# Recognition of a DinB superfamily protein by a minibinder

The target was a DinB superfamily protein from Actinomycetes: MTWTAPAVNRGDFPFGDDEGASLEAYLDFHRATLLLKCGGLTGEQLASRPLPSTSLTLLGLVRHLAENERWWFRRNFDKQAALGDLYCSQEHPDGDFDLGNAAGAREDFAVYTREVELARQVTLGRSLGEEFPGRTRNLTLRWVYLHMLEEYARHNGHADLLREAIDGRTGE

The starting minibinder was: RRRLFRTDFSAMTPEEARERLREEYDLDDDDARIFLRRLRRTGIRTIDEFILNVPSEAFARIADKLAR

In silico complex, binder last:
């Protein structure tokens, strides 16, 4: 049986009045949206480059966002400095996109899911105002949520077009 | 109020961007290509964004040159 990306229940759009809970719920909405755009596709479809104007792939977006989840929540905010990169390297700076392939897609999805779960664990109960050193200035957990929301919103827009180009499926 | 991003590459041709990177940051053609490809793929538009958004040590040499 050929592996396909799992179907995902995204749930309803989050509404809430606590800022931290709202940021987390909105981020989770976008995390689920990325996976929803991949659902039911084979590794070959996920690794394909269906738009001639770009080298983006759905699998590349999953790998890229896993790298972002790890980099911002675990390596930087939670200061787990000994963690290595997942996909990018000096030999392959764009390894998140360039090195993804159909045979590795199941594992790449498992990695993404694990990084999201670990990101939730390190943010549990933490203050949005908590600071950590960035490259040029101190940053806050609030900034990390806003940045990750920006990342997901941009790339989910890419995912919408990639999915439509693969099999005609549309929707946000 | 906020520090503005130094240079916005989204409005440049690739050749204009490479020339600017060579002149202002001493990036050779290979490093400039790596940087500009990463910007295009991730939607990042400025050097300050790149330095903040690099999700790995893989870009350390380029980020160090750009931070000068």
């Amino acid at each position: 049986m050929t592996w396909t990306a799992p179907a995902v229940n995204r749930g309803d759009f989050p509404f809430g009045d606590d800022e931290g809970a709202s940021l987390e719920a909105y981020l989770d909405f976008h995390r689920a949206t990325l996976l929803l755009k991949c659902g039911g596709l084979t590794g070959e479809q996920l690794a394909s480059r269906p738009l001639p104007s770009t080298s983006l792939t759905l699998l590349g977006l999953v790998r890229h966002l896993a790298e972002n989840e790890r980099w911002w929540f675990r390596r930087n905010f939670d200061k787990q400095a000994a963690l290595g990169d997942l996909y990018c390297s000096q030999e392959h700076p764009d390894g998140d996109f360039d090195l993804g392939n159909a045979a590795g897609a199941r594992e790449d999805f498992a990695v993404y899911t694990r990084e999201v779960e670990l990101a939730r664990q390190v943010t549990l109960g933490r203050s949005l105002g908590e600071e950590f050193p960035g490259r040029t200035r101190n940053l806050t957990l609030r900034w990390v949520y806003l940045h990750m929301l920006e990342e997901y919103a941009r790339h989910n827009g890419h995912a919408d077009l990639l999915r439509e180009a693969i099999d005609g499926r549309t929707g946000e | 109020r906020r520090r503005l991003f130094r240079t916005d590459f989204s409005a440049m041709t690739p050749e204009e961007a490479r020339e600017r990177l060579r002149e202002e940051y001493d990036l050779d053609d290979d490093d400039a290509r790596i940087f500009l490809r990463r910007l295009r793929r991730t939607g990042i538009r400025t050097i300050d964004e790149f330095i903040l958004n690099v999700p790995s040590e893989a870009f350390a040499r380029i980020a160090d040159k750009l931070a000068r």

Every structure and outcome here came from computational prediction, not from an assay.

## The third helix and the neighbouring charges

The first variant combined E49→D and L52→P in the binder's third helix. E49 had sat near the like-charged target E150, and L52 had grazed target W72 and L139. Following these mutations, the target was predicted to be bound less well than by the starting design, which remained the baseline. The variant could not be placed reliably. Proline may have disrupted the helix, though its effect was not separated from that of D49.

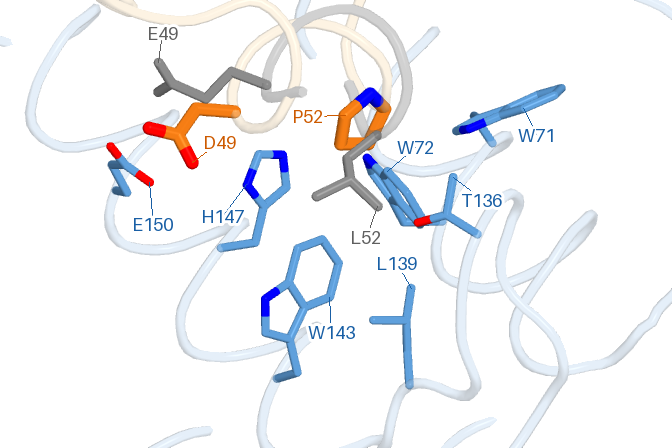
L52→P and E49→D, laid onto the baseline pose near target W72, L139 and E150, with old side chains gray, new ones orange and target residues blue. Each close-up shows one of several predicted models, with close polar atoms joined by dashes; some don't hold up in repeat predictions, and the text doesn't count them.

R3→L and R38→V changed a loop arginine with no lasting target contact and a second-helix arginine that formed salt bridges with target D94 and D96. With these mutations made, the baseline was expected to remain the better binder. No dependable binding mode emerged. Removing a positive charge from an acidic patch was the likelier cause.

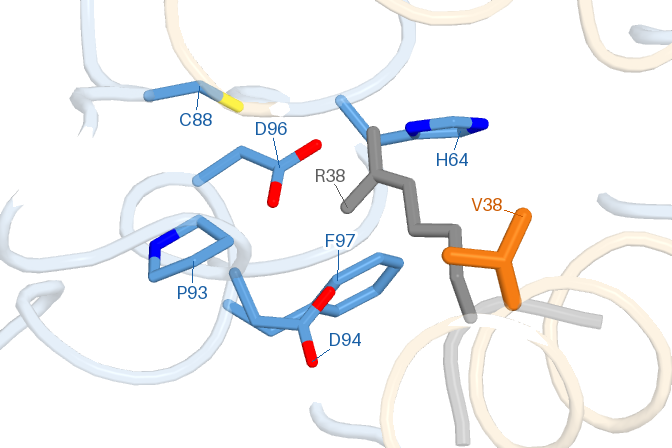
R38→V, laid onto the baseline pose near target D94, D96 and F97.

I44→R and E57→D were evaluated together. Both lay in binder loops: I44 had no consistent partner, while E57 made a salt bridge with target R75 and a backbone hydrogen bond to target D85. This variant was predicted to bind more strongly and became the baseline. R44 formed salt bridges with target E150 and E151 and lay against target R154 despite their shared charge. Binder E49 no longer sat close to E150, and D57 kept the glutamate's bonds, although its charge was now near D85. The new ion pairs at R44 probably mattered most, but neither mutation was tried alone.

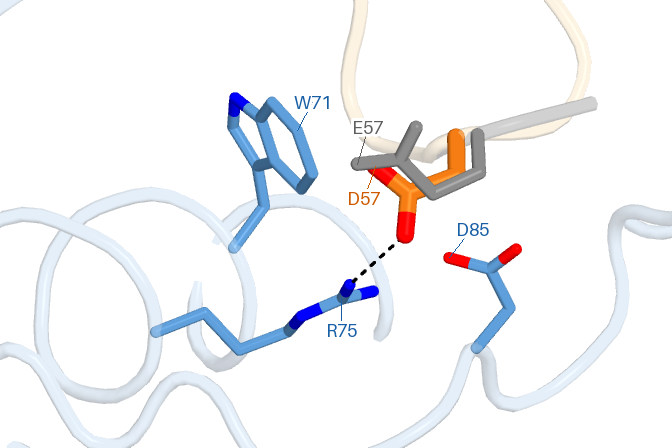
E57→D beside target W71, R75 and D85.

## Around the binder's 54–59 loop

P55→G and D57→P altered a proline that rested on target E67, N68 and W71 and the aspartate that bonded to target R75 and D85. This variant's computed binding was weaker than the baseline's. G55 only skimmed the surface, and P57 merely brushed D85. Proline has neither a charge nor a backbone NH, and glycine loosens a loop, so either could have contributed.

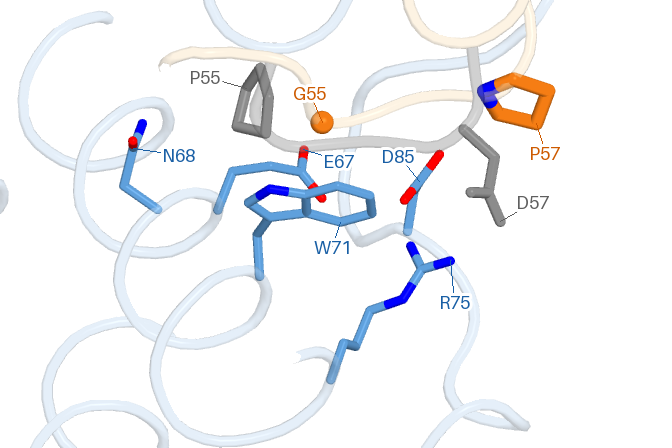
P55→G and D57→P among target E67, N68, W71, R75 and D85.

N53→Y and F59→Y replaced an asparagine then in marginal contact with target H147 and E151 and a phenylalanine lying on target P93. Their predicted effect was to reduce binding relative to the baseline. Y53 met target W143 and H147, and Y59 added hydrogen bonds to target D94 and the P93 backbone. Binder A63 and D64, however, both let go of target R135. The larger rings may have shifted the binder at the expense of its fourth helix.

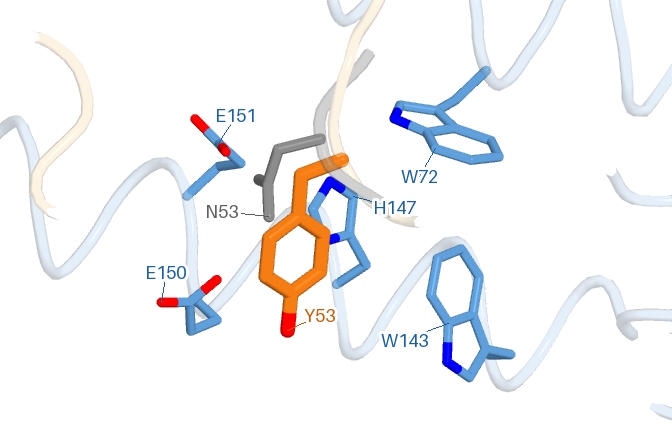
N53→Y near target W72, W143, H147 and E151.

P55→D and A58→F changed the proline on target E67, N68 and W71 and an alanine nestled against target C88 and S89. The modelled outcome for binding was a wash, and the baseline was kept. D55 stayed on W71 and hydrogen-bonded to N68, but approached the like-charged target D96. F58 lay on target Q90 and P93. Gains and costs may have cancelled, and proline was evidently not indispensable at 55.

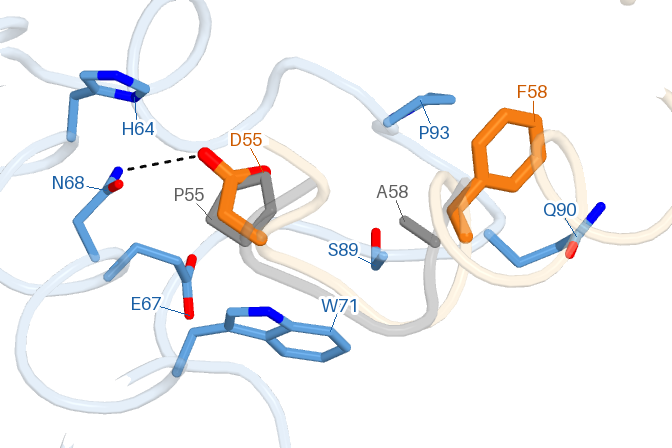
P55→D and A58→F with target N68, W71, S89, Q90 and P93.

## The fourth helix and the flanking contacts

R38→M and D64→S replaced residues that formed salt bridges, R38 with target D94 and D96, and D64, in the fourth helix, with target R135. After these mutations, the target was predicted to be bound far less well than by the baseline. The binder found no convincing placement. Neutral side chains could not preserve the ion pairs, which may have anchored separate parts of the interface.

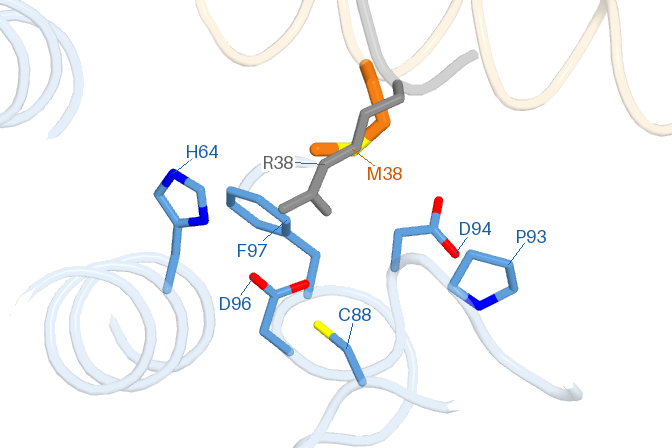
R38→M near target P93, D94, D96 and F97.

A63→I enlarged a fourth-helix alanine that leaned on target R135. With this mutation alone, the baseline was expected to be outperformed as a binder, and I63 was carried forward. It still touched R135, plausibly covering more of that side chain's hydrocarbon stem. Elsewhere, binder R38 reached target F97 and binder R41 engaged target L56 and D94, while binder D57 lost its backbone bond to target D85. The benefit may thus have included a resettling of the wider interface.

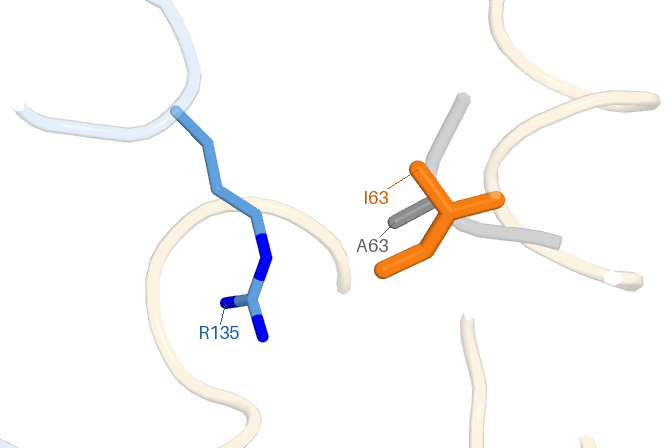
A63→I beside target R135.

## The loop facing target D85 to P93

P55→N and S56→R changed adjacent loop residues. P55 lay on target E67, N68 and W71, while S56 hydrogen-bonded to target D85, touched target C88 and made a backbone bond to target R135. On evaluation, the variant was predicted to bind more weakly than the baseline. N55 kept W71 and bonded to D85, but R56 gave up the serine's contacts and brought a positive charge near R135. That exchange seemed the likelier cost, since aspartate had been tolerated at 55 in another pairing.

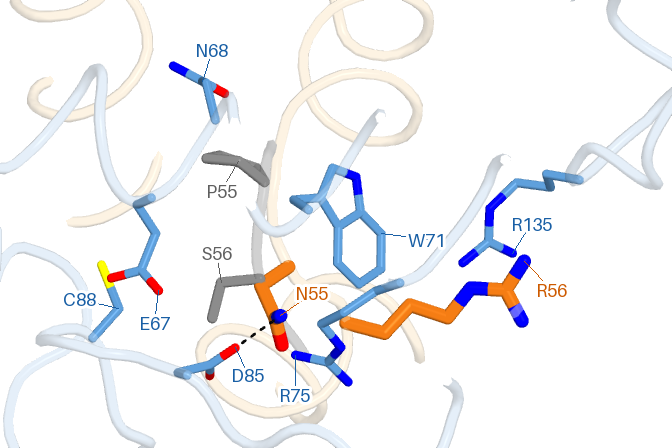
P55→N and S56→R among target W71, D85, C88 and R135.

A58→E and F59→R put charges where the alanine had touched target C88, S89 and P93 and the phenylalanine had rested on P93. The binding computed for this variant was far weaker than the baseline's. Its position on the target was too uncertain to assign contacts. Long, charged side chains presumably suited this close-fitting patch poorly, though the blame could not be divided.

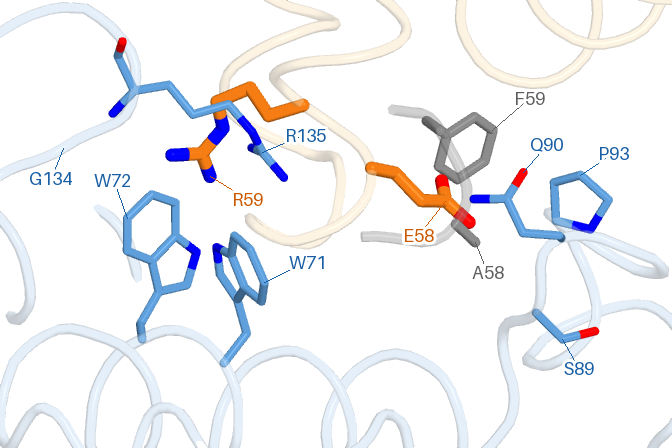
A58→E and F59→R, laid onto the baseline pose near target S89, Q90 and P93.

## The third helix against target G134 to H147

A11→R and L52→E changed a loop alanine with no regular target contact and a leucine that by then lay against target W143. The predicted outcome for binding was a gain, and both mutations entered the baseline. R11 also found no steady partner. E52, however, formed a salt bridge with target R137 and hydrogen-bonded to the target's T136 side chain and R135 and T136 backbone. A carboxylate suits such a basic, donor-rich loop, making E52 the probable, though unisolated, contributor.

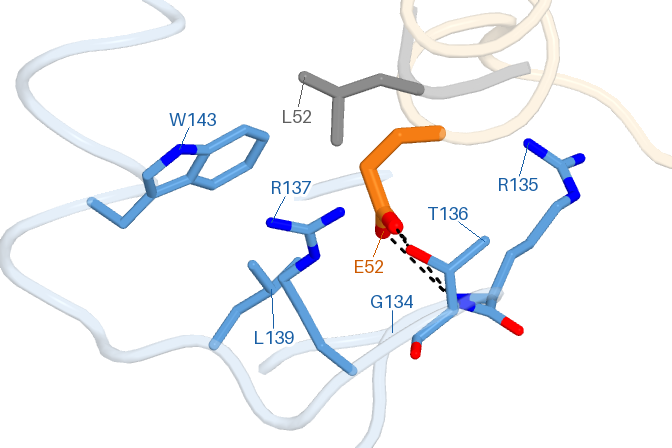
L52→E beside target R135, T136, R137 and W143.

N53→L and A67→L replaced an asparagine that touched and hydrogen-bonded to target H147 and a fourth-helix alanine without a stable target contact. Following these mutations, the target was expected to be bound better, and the variant became the baseline. L53 settled against target W72, W143 and H147, while L67 stayed unengaged. This aromatic surface probably favored a medium-sized nonpolar residue over an amide or the bulkier tyrosine tried earlier, although an indirect effect of L67 remained possible.

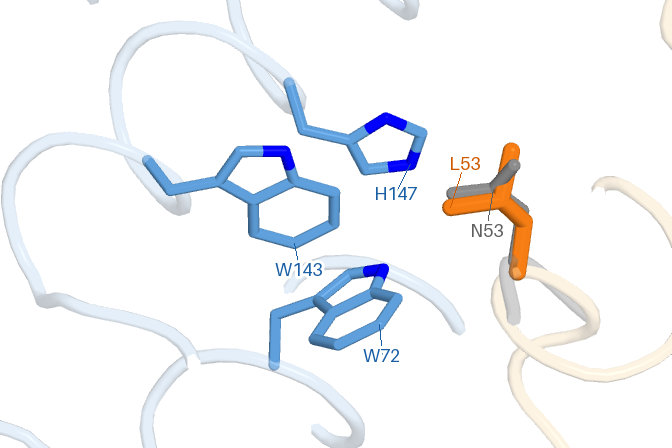
N53→L with target W72, W143 and H147.

## Target P93 and the surrounding ion pairs

I34→W enlarged a second-helix residue that sat on target P93. With tryptophan in place, the baseline was predicted to be the better binder. W34 touched both P93 and target D94, and binder R37 no longer sat near the like-charged target R49. These contacts did not explain the loss, though the indole may have been too bulky.

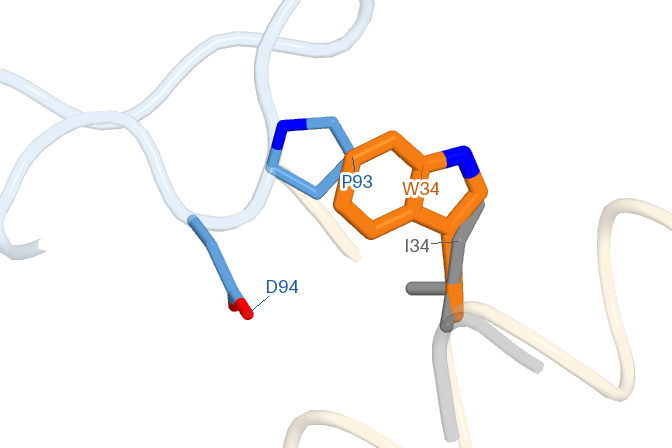
I34→W beside target P93 and D94.

I34→V, evaluated next, trimmed the same isoleucine on target P93. This variant was modelled to bind about as strongly as the baseline and was not adopted. V34 still reached P93, although binder A58 no longer did. The extra carbon of isoleucine apparently added little.

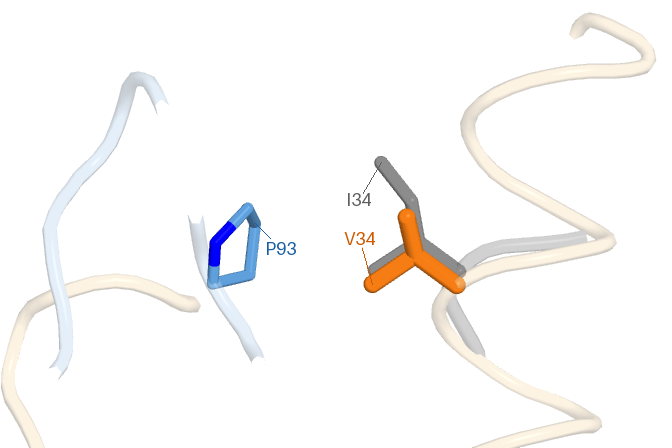
I34→V beside target P93.

F59→I exchanged the loop's aromatic ring on target P93 for a branched aliphatic group. This variant's predicted binding was far weaker than the baseline's. I59 still touched P93, but binder R38 lost its salt bridge with target D96 and its contact with target F97, gaining a bond to the P93 backbone. Hydrophobicity alone was not enough. The flat phenyl ring may have held this region in the arrangement R38 needed.

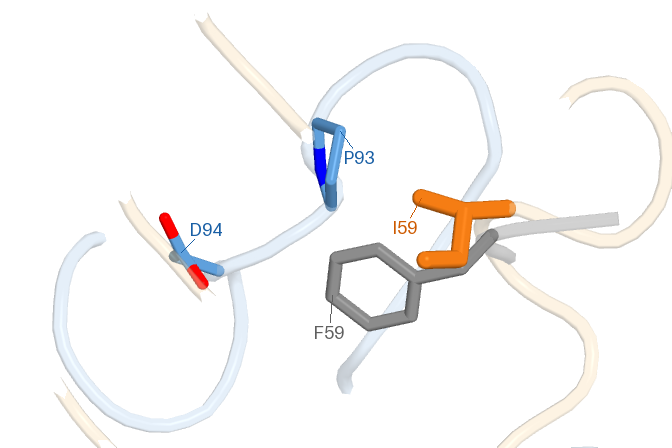
F59→I near target P93 and D94.

R38→S and E52→D shortened the arginine that engaged target D94, D96 and F97 and the glutamate that gripped the target's G134–R137 loop. Their computed effect was to reduce binding, so the baseline stood. S38 made no lasting contact. D52 kept target T136 and R137 but lost the hydrogen bonds to that loop's backbone. Lost charge at 38 and shorter reach at 52 were both plausible causes.

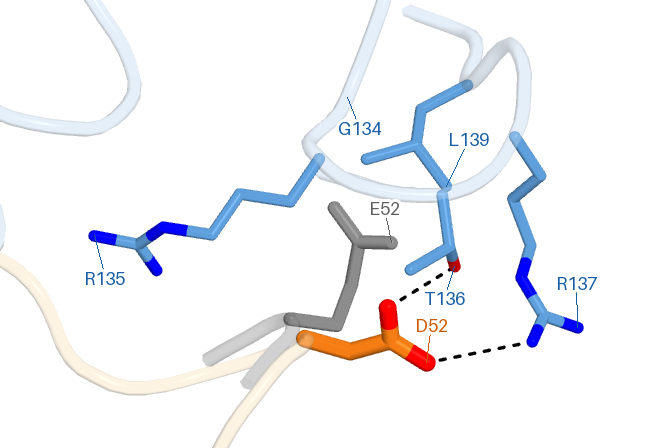
E52→D with target G134, R135, T136 and R137.

## The interface as a whole

The best design carried A11→R, I44→R, L52→E, N53→L, E57→D, A63→I and A67→L. It had a confidently modelled interface and was predicted to bind far better than the start.

Its sequence was: RRRLFRTDFSRMTPEEARERLREEYDLDDDDARIFLRRLRRTGRRTIDEFIELVPSDAFARIIDKLLR

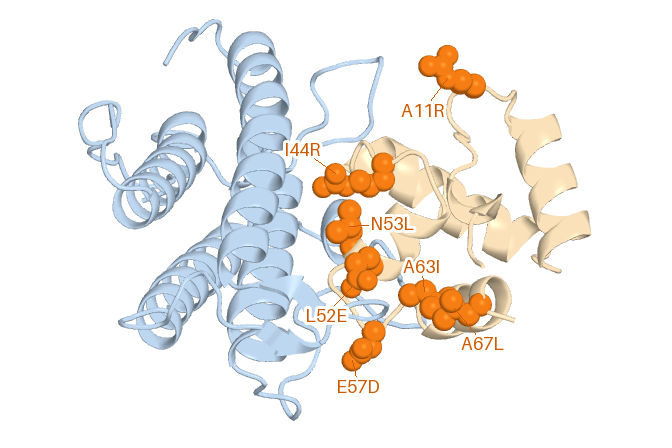
The final complex, with the target pale blue, the binder pale orange and side chains that differ from the start as orange spheres.

The predictions favored charges matched patch by patch. Binder arginines at 37, 38 and 41 faced the target's D94, D96 and D98, and another at 44 faced target E150 and E151. Binder acids at 48 and 52 met target R137, with glutamate at 52 also reaching the adjacent backbone, and an acid at 57 met target R75.

Among uncharged binder positions, single mutations supported phenylalanine at 59, isoleucine over alanine at 63, and isoleucine or valine at 34. Paired mutations suggested leucine at 53 and a small polar residue at 56, with some latitude at 55 and 58.

The predictions disfavored tryptophan at binder position 34 and, strongly, isoleucine at 59. With less certainty, because these changes came in pairs, they also argued against removing the binder's R38 or D64, placing proline at 52 or 57, and introducing arginine at 56 or 59 or glutamate at 58.